A small, cysteine-rich protein poses an awkward chemical problem: the site is mostly loop, so an antibody must cover scattered nonpolar groups while satisfying the polar atoms between them. The target here is a serine-type endopeptidase inhibitor from fabids.

Target sequence: MSSILLGINPSTAKICPQYCTDQAGYMTCPSSGNTQLSPSCNCCLAPAGCTLYRADGTSICTGT

Starting antibody Fv: VH: QVQLVQSGAEVKKPGASVKVSCKASGYTSTNEDINWVRQAPRQGLEWMGMIKPYNGTTRYAQKFKDRVTMTRDTSTSTVYMELSSLRSEDTAVYYCARLDASGDIPRLGYWGQGTLVTVSS VL: DIVMTQTPLSLSVTPGQPASISCRSSESLVDSRGKNILYWYLHKPGQPPQLLIYLASNRESGVPDRFSGSGSGTDFTLKISRVEAEDVGVYYCMQLLQYPYTFGGGTKVEIK

Structure prediction before any mutation:
């Protein structure tokens, strides 16, 4: 099997630390409008355009 | 203010096990990782592993993987590190440290006072 | 594993003189946001390690401004503009980008 077939996945190309911030309460993405999604663990892990929010609705960051 | 309080010093014989506790106070979150770092005499700092207190997920450094177990008791805000099959090389000060990620800025900023474990024949 | 190499292994410094400590990582410490996931600690005997610099260049609250961090990618420097007696100890760099988390071998700073 080629190395491409063995596990090179574009969705795993992001290089992010794996910590979780306890402040992330929910996330919204452009595709979800105001629907609250389960948050990514941190801002690096957030998908491009998605915004992490605290439970009180203040924003933490937007993924890139 | 966050404090991490560790159990007291221990003296063990080779082949025994030790279980060090790390109790958190002054914070309400259980999402942030608790890391264990040791320092043997005349040696550098060495990361042993981590535990996520809210779900018990662990990650261990390869060197310790077969001998270390990290657990938690969420009702007491306490995590434990158990190291088995002790050798004289395991004589060290063992620290717990909280990975604080407030504002999405990760750092190991809160450390316990350290627990001396002495392994002697 | 990311190997962290510190130089020098020790420094003997006249009080009031500068000190400079180098840390080199075997792999880039830059995450997808462009942040350098690199930290500097001071460890004094009988005390837990003290965080000095986070994310390569940011001083932790309460750390004197004579400490500064710089560098990116694989090469990082901690500078102490004027070493004081309270700065004696062993300095470590550390990365939190990937498991296992790793420290440099340490740089002992002494007053001569």
């Amino acid at each position: 099997m080629s190395s491409i077939l063995l596990g090179i996945n574009p969705s795993t190309a992001k290089i992010c630390p794996q910590y979780c911030t306890d402040q992330a309460g929910y996330m919204t993405c452009p595709s979800s409008g105001n629907t609250q999604l389960s948050p990514s663990c941190n801002c690096c892990l957030a998908p491009a355009g998605c915004t992490l929010y605290r439970a009180d609705g203040t924003s933490i960051c937007t993924g890139t | 203010q966050v404090q991490l309080v560790q159990s007291g010093a221990e003296v063990k014989k080779p082949g025994a096990s030790v279980k060090v506790s790390c109790k958190a106070s002054g914070y309400t979150s259980t999402n942030e990782d608790i890391n264990w770092v040791r320092q043997a005499p005349r040696q550098g700092l060495e990361w042993m592993g981590m535990i996520k207190p809210y779900n018990g997920t662990t990650r261990y450094a390869q060197k310790f993987k077969d001998r270390v177990t990290m657990t938690r008791d969420t009702s007491t805000s306490t995590v434990y590190m158990e190291l088995s099959s002790l050798r004289s090389e395991d004589t060290a000060v063992y620290y717990c440290a909280r990975l604080d990620a407030s504002g999405d800025i990760p750092r190991l900023g809160y450390w316990g006072q350290g627990t001396l474990v002495t392994v002697s024949s | 594993d990311i190997v962290m190499t510190q130089t020098p292994l020790s420094l003997s410094v006249t009080p009031g003189q500068p000190a400079s400590i180098s840390c080199r990582s075997s792999e880039s410490l830059v995450d997808s946001r462009g942040k350098n996931i690199l930290y500097w600690y001071l460890h004094k005997p009988g005390q837990p390690p003290q965080l000095l610099i986070y994310l390569a260049s940011n001083r932790e609250s309460g750390v004197p401004d004579r400490f500064s961090g710089s560098g990116s990618g694989t090469d990082f420097t901690l500078k102490i503009s004027r070493v004081e007696a309270e700065d004696v100890g062993v300095y470590y760099c550390m990365q939190l980008l990937q498991y296992p988390y790793t420290f440099g071998g340490g740089t002992k700073v002494e007053i001569k």

All structures are computed, and calculation rather than experiment decides whether a swap strengthens binding, weakens it or leaves it alone. Each round modifies the template, the best design so far. Numbering is sequential along each chain.

## Round 1

Light-chain Asp31 rests against target Pro17 and Cys44, and light-chain Arg33 against Cys44. What does D31E+R33N do?

The pair is predicted to be neutral, so the template stays. Glu31 keeps the same charge and contacts, while Asn33 trades Cys44 for a hydrogen bond to target Thr64, perhaps an even exchange. Heavy-chain Asp104 loses its backbone hydrogen bond to target Tyr19.

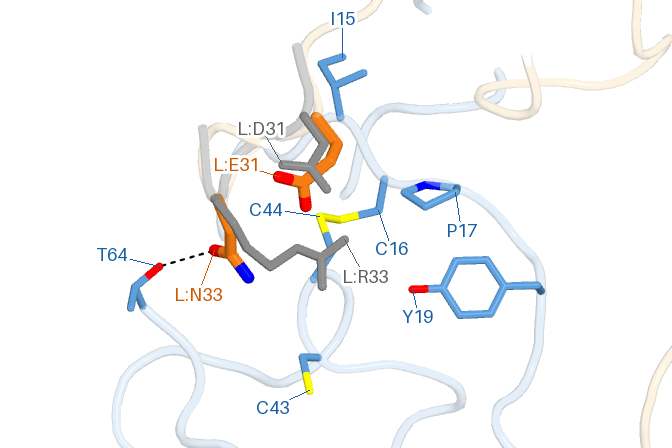
Light-chain D31E+R33N near target Pro17, Cys44 and Thr64, with old side chains gray, new ones orange and target residues blue. These views use one predicted model apiece and draw its polar contacts as dashes; the text counts only contacts that most of the models share.

## Round 2

Light-chain Leu97 lies against target Ile15 and Pro17. How does light-chain R33N+L97I, which also revisits the Cys44 contact, fare?

It comes out level in the prediction and is set aside. Asn33 reaches both Cys44 and Thr64 of the target, but Ile97 loses Pro17. A new hydrogen bond from heavy-chain Lys52 to target Gln18's backbone may compensate.

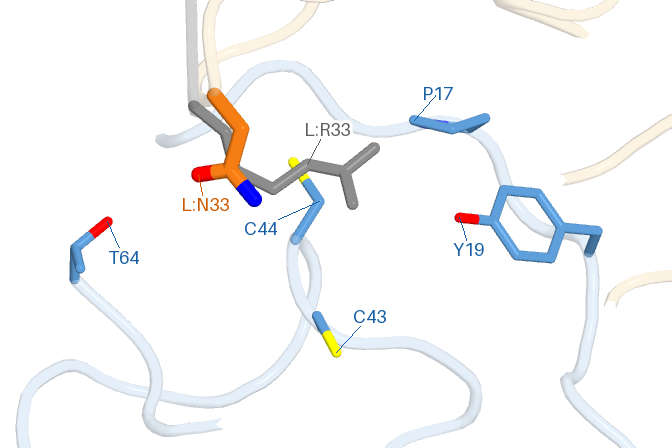
Light-chain R33N near target Cys44 and Thr64.

## Round 3

In CDR-H3, heavy-chain Ala101 touches target Tyr19 and Thr21, while heavy-chain Asp104 hydrogen-bonds to Tyr19 and target Cys43's backbone. What follows from A101K+D104Q?

The variant is far less likely to bind, by the model, and is dropped. No reliable pose emerges. Longer side chains and the lost negative charge may disturb a close fit, though neither swap can be singled out.

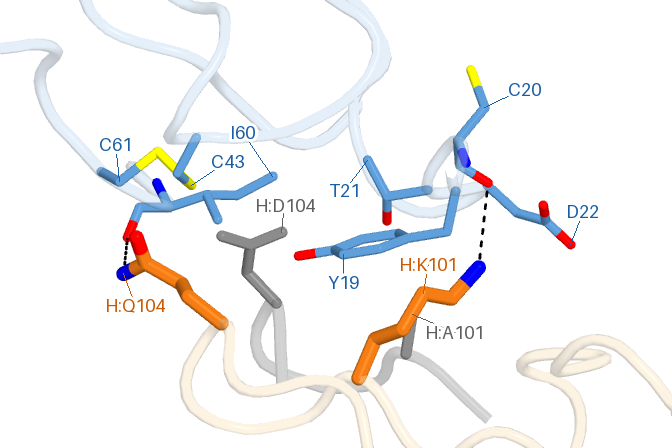
Heavy-chain A101K+D104Q with target Tyr19, Thr21 and Cys43.

## Round 4

Heavy-chain Ala101 also makes a backbone hydrogen bond to target Thr21. What if heavy-chain A101T joins light-chain R33N, at the target Cys44 contact?

Predicted binding is unchanged, as is the template. Thr101 preserves alanine's contacts and Asn33 behaves as in round 2, suggesting room at 101 for a small branched side chain.

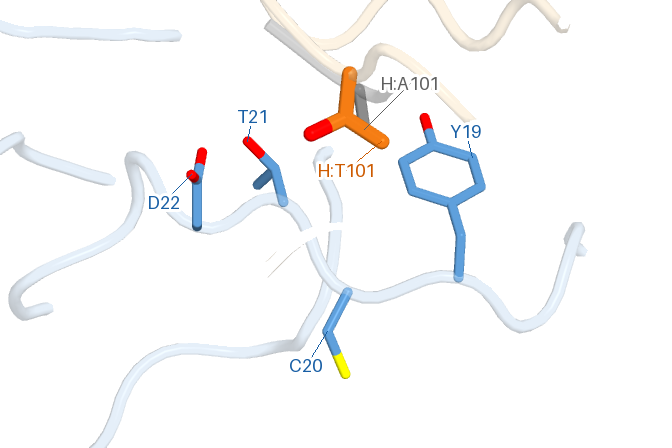
Heavy-chain A101T beside target Tyr19 and Thr21.

## Round 5

The backbone of heavy-chain Gly103 hydrogen-bonds to target Gln23. Does G103S matter?

The model finds little difference, and glycine stays. Serine keeps that bond and adds none, so glycine's flexibility seems dispensable.

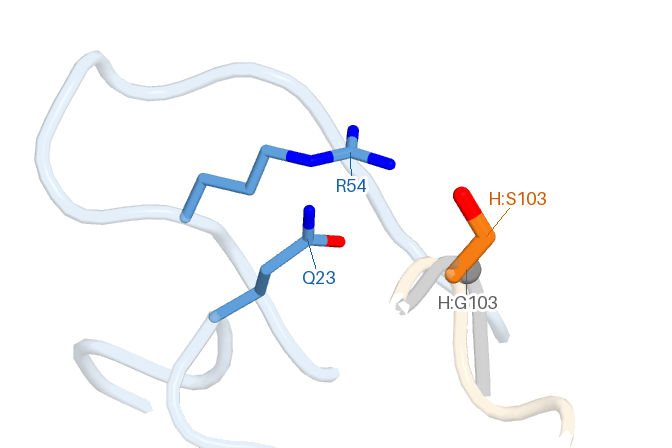
Heavy-chain G103S near target Gln23 and Arg54.

## Round 6

Heavy-chain Lys52 grazes target Gln18 and Cys20, while heavy-chain Asp104 engages target Tyr19, Asn42 and Cys43. How does K52N+D104N compare?

It comes out behind in the prediction and is discarded. Asn52 merely brushes Cys20, Asn104 retains only packing against Cys43, and CDR-H3 loses its backbone bonds to target Thr21 and Gln23, although contacts form elsewhere. Since asparagine matches aspartate in size, the carboxylate may matter, but the second swap clouds that inference.

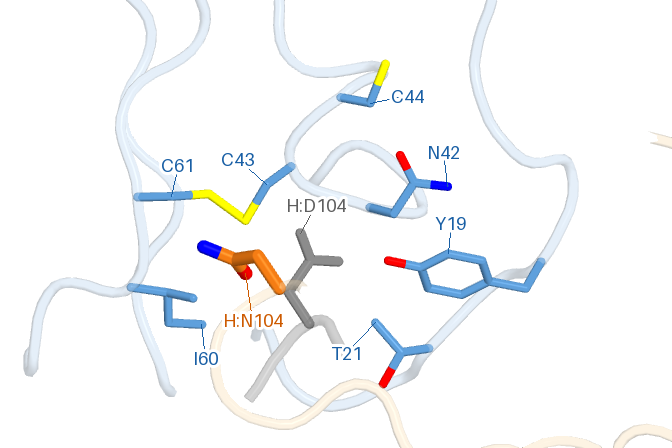
Heavy-chain D104N near target Tyr19, Asn42 and Cys43.

## Round 7

Light-chain Tyr99 only skims target Gln18. What happens with Y99Q?

This swap is predicted to be neutral and is not kept. Gln99 makes no lasting contact, so the ring probably contributes little in this template.

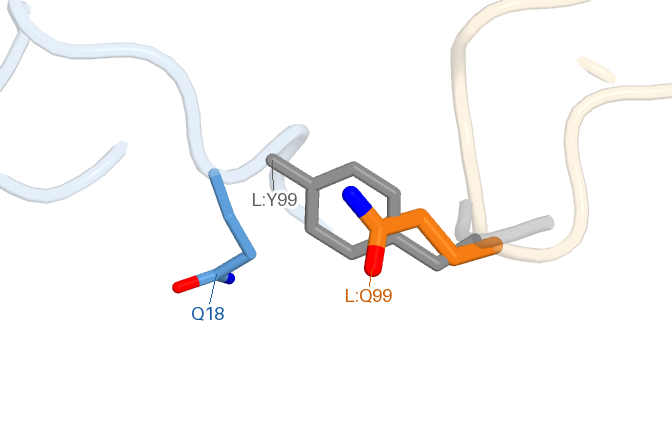
Light-chain Y99Q beside target Gln18.

## Round 8

Heavy-chain Glu32 sits near the like-charged target Asp22, and heavy-chain Ala101 against target Tyr19 and Thr21. Where does E32D+A101V land?

It roughly ties in the prediction, leaving the template in place. Asp32 withdraws from the target, and Val101 keeps the packing without the backbone bond to Thr21. Reduced repulsion may offset that loss.

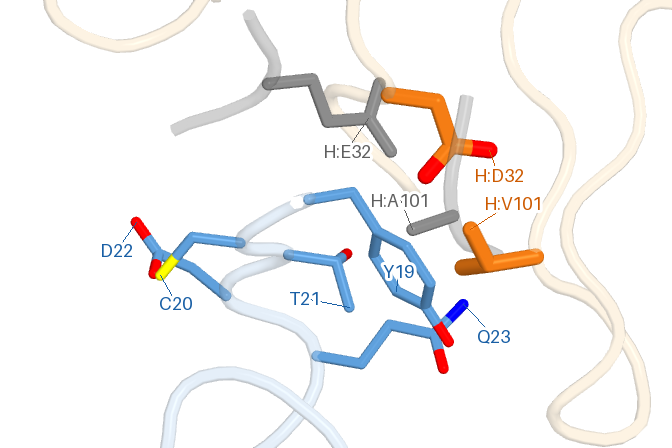
Heavy-chain E32D+A101V near target Tyr19, Thr21 and Asp22.

## Round 9

Heavy-chain Leu99 leans on target Tyr19. What does an aromatic ring, L99Y, do here?

It is predicted to be deleterious, so leucine remains. Tyr99 still meets Tyr19, but heavy-chain Ala101 loses its backbone bond to target Thr21. Round 8 tolerates that loss, so crowding by the ring may be the larger problem.

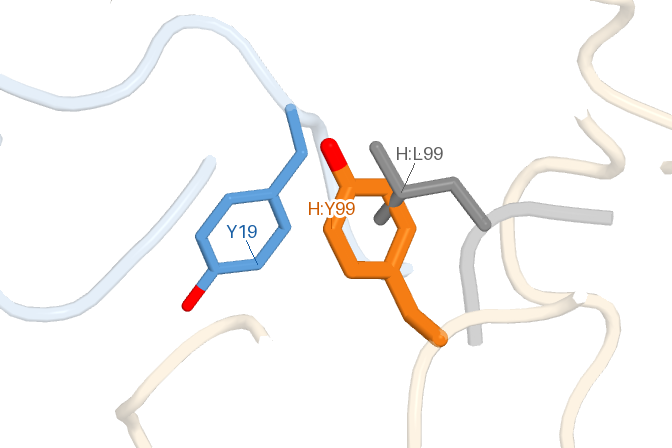
Heavy-chain L99Y beside target Tyr19.

## Round 10

Heavy-chain Glu32 faces target Asp22, and heavy-chain Asp104 bonds to target Tyr19 and Cys43. What if E32K+D104R reverses both charges?

By the model, binding becomes less likely, and the template stands. Lys32 forms a salt bridge with Asp22. Arg104 reaches target Ile60 and Cys61 but gives up aspartate's side-chain hydrogen bonds, a cost that plausibly outweighs the bridge.

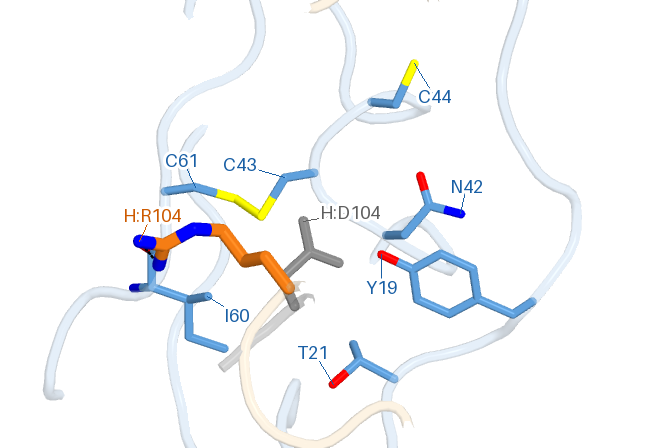
Heavy-chain D104R near target Tyr19, Cys43, Ile60 and Cys61.

## Round 11

Heavy-chain Gly103 offers target Gln23 only a backbone bond. How does G103D fare?

It comes out ahead in the prediction and becomes the template. Asp103 keeps the bond and adds a salt bridge to target Arg54. Because serine here is neutral, the negative charge is the likely cause.

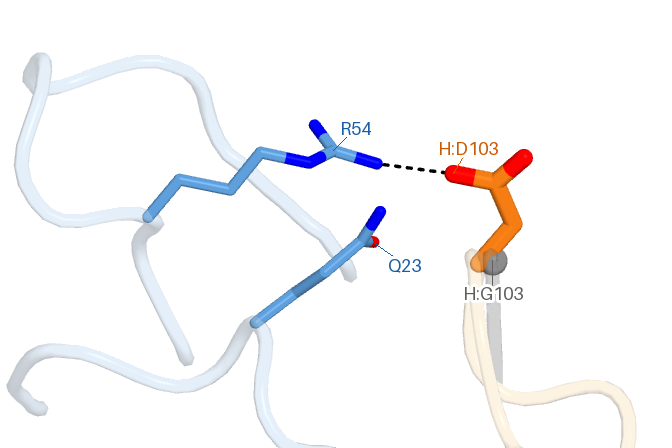
Heavy-chain G103D near target Gln23 and Arg54.

## Round 12

Heavy-chain Ala101 contacts target Tyr19 and Thr21, and light-chain Leu96 brushes target Pro17. What comes of A101T+L96I?

The pair is predicted to be deleterious and is left out. Both positions keep their contacts. Heavy-chain Asp104 loses its backbone bond to Tyr19, as it does in some neutral rounds, so contacts explain little. Round 4 points suspicion toward L96I without isolating it.

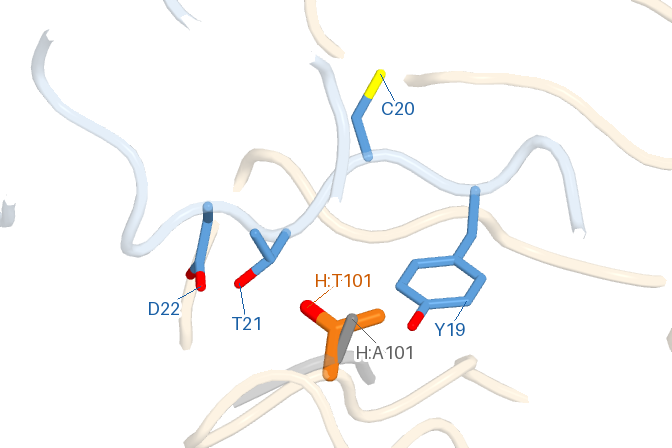
Heavy-chain A101T with target Tyr19 and Thr21.

## Round 13

Heavy-chain Asn31 scarcely reaches target Asp22. Does N31H change anything?

The prediction hardly moves, and asparagine is retained. His31 lies against Asp22, but that extra contact apparently adds little.

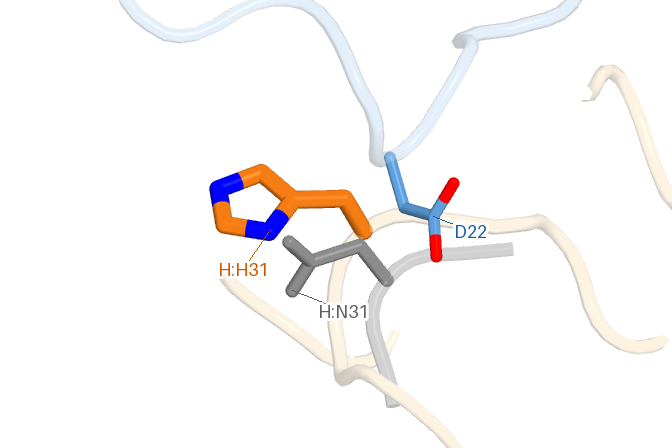
Heavy-chain N31H beside target Asp22.

## Round 14

Heavy-chain Lys52 lightly touches target Gln18 and Cys20, while light-chain Ile37 has no stable target contact. What does K52R+I37F do?

This design is more likely to bind, by the model, and both swaps carry forward. Arg52 hydrogen-bonds to Gln18's backbone and lies against Cys20, while Phe37 meets target Pro17 and Tyr19. Guanidinium suits backbone carbonyls and phenylalanine suits other rings, so either swap could be responsible. Heavy-chain Asp104's backbone bond to Tyr19 disappears.

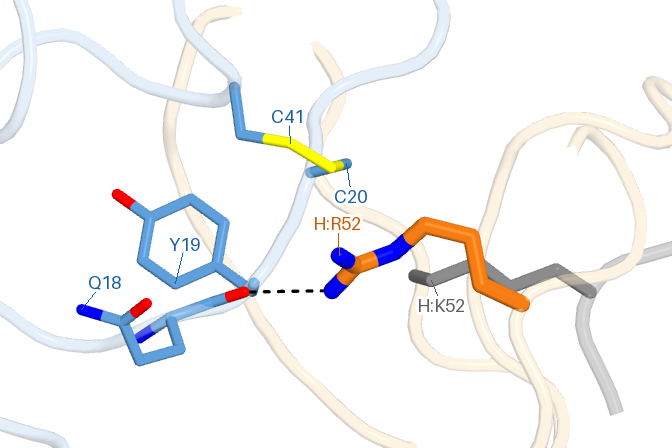
Heavy-chain K52R near target Gln18 and Cys20.

## Round 15

Heavy-chain Pro106 presses on target Tyr19, whereas heavy-chain Arg59 has no regular target partner. How does R59L+P106M compare?

It falls far behind in the prediction and is rejected. The model cannot place the antibody with confidence. Proline's rigidity may shape CDR-H3 around Tyr19, though an indirect role for Arg59 remains possible.

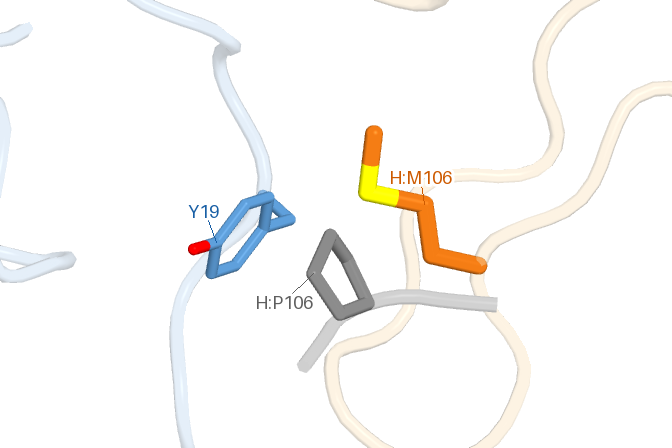
Heavy-chain P106M with target Tyr19.

## Round 16

Heavy-chain Ala101 adjoins target Tyr19 and Thr21, and light-chain Leu97 covers target Ile15 and Pro17. What about A101D+L97I?

The combination is predicted to be strongly deleterious and is not adopted. Asp101 bonds to Thr21 through its side chain instead of its backbone, and Ile97 trades Ile15 for a backbone bond with target Gln18. Heavy-chain Arg52 and Asp103 lose their hydrogen bonds to target Gln18 and Gln23. Since round 2 tolerates L97I, an acid near target Asp22 is the likelier, though unproven, cause.

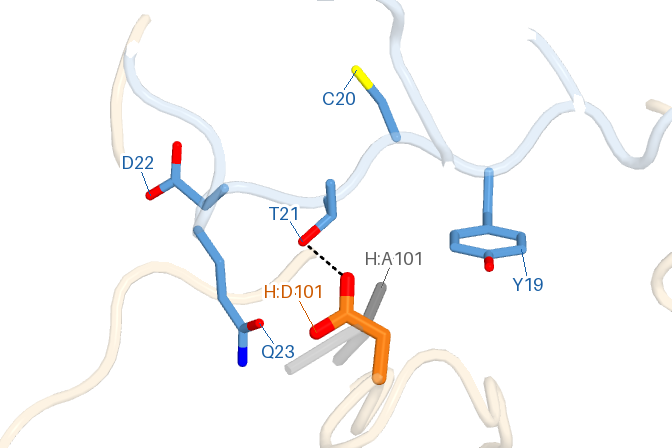
Heavy-chain A101D near target Tyr19, Thr21 and Asp22.

## Round 17

Neither heavy-chain Tyr54 nor light-chain Lys35 touches the target consistently. What is the effect of Y54K+K35R?

The pair is predicted to be beneficial and enters the template. Arg35 hydrogen-bonds to target Tyr19, while Lys54 finds no lasting target partner. Arginine's longer reach is a plausible explanation, but the swaps are not tested separately.

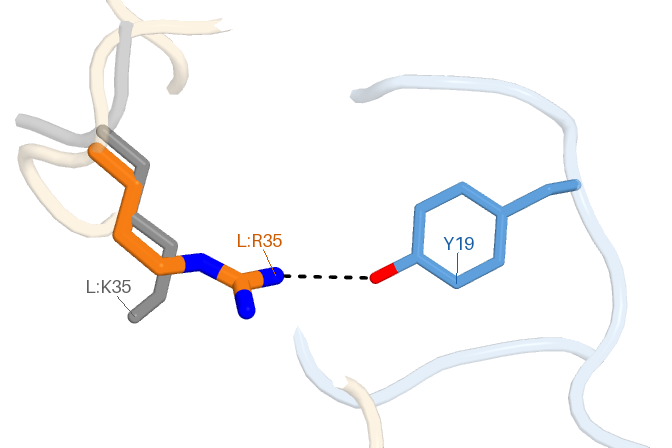
Light-chain K35R beside target Tyr19.

## What the target wants

The best design combines heavy-chain K52R+Y54K+G103D with light-chain K35R+I37F. It comes out far ahead of the start in the prediction, with a confidently modelled interface.

Final sequence: VH: QVQLVQSGAEVKKPGASVKVSCKASGYTSTNEDINWVRQAPRQGLEWMGMIRPKNGTTRYAQKFKDRVTMTRDTSTSTVYMELSSLRSEDTAVYYCARLDASDDIPRLGYWGQGTLVTVSS VL: DIVMTQTPLSLSVTPGQPASISCRSSESLVDSRGRNFLYWYLHKPGQPPQLLIYLASNRESGVPDRFSGSGSGTDFTLKISRVEAEDVGVYYCMQLLQYPYTFGGGTKVEIK

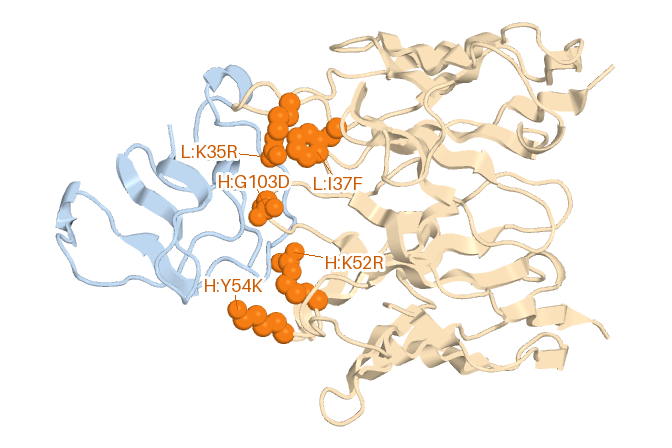
The final complex, with the target pale blue, the binder pale orange and side chains that differ from the start as orange spheres.

The predictions favor surrounding target Tyr19. Heavy-chain Leu99, Ala101 and Pro106 and light-chain Phe37 supply nonpolar surface, while heavy-chain Asp104 and light-chain Arg35 supply hydrogen bonds. Nearby, light-chain Asp31, Ser32 and Leu97 cover target Lys14, Ile15 and Pro17. The model also favors an acid at heavy-chain 103 facing target Arg54 and, together with light-chain Phe37, an arginine at heavy-chain 52 reaching target Gln18's backbone.

In the heavy chain, the predictions favor leucine over tyrosine at 99, a small uncharged residue at 101, aspartate at 104 and proline at 106, though the last three preferences rest on paired swaps. They argue against adding charge at 101 or substantial bulk at these positions, and against giving up Asp104's side-chain hydrogen bonds for contacts elsewhere.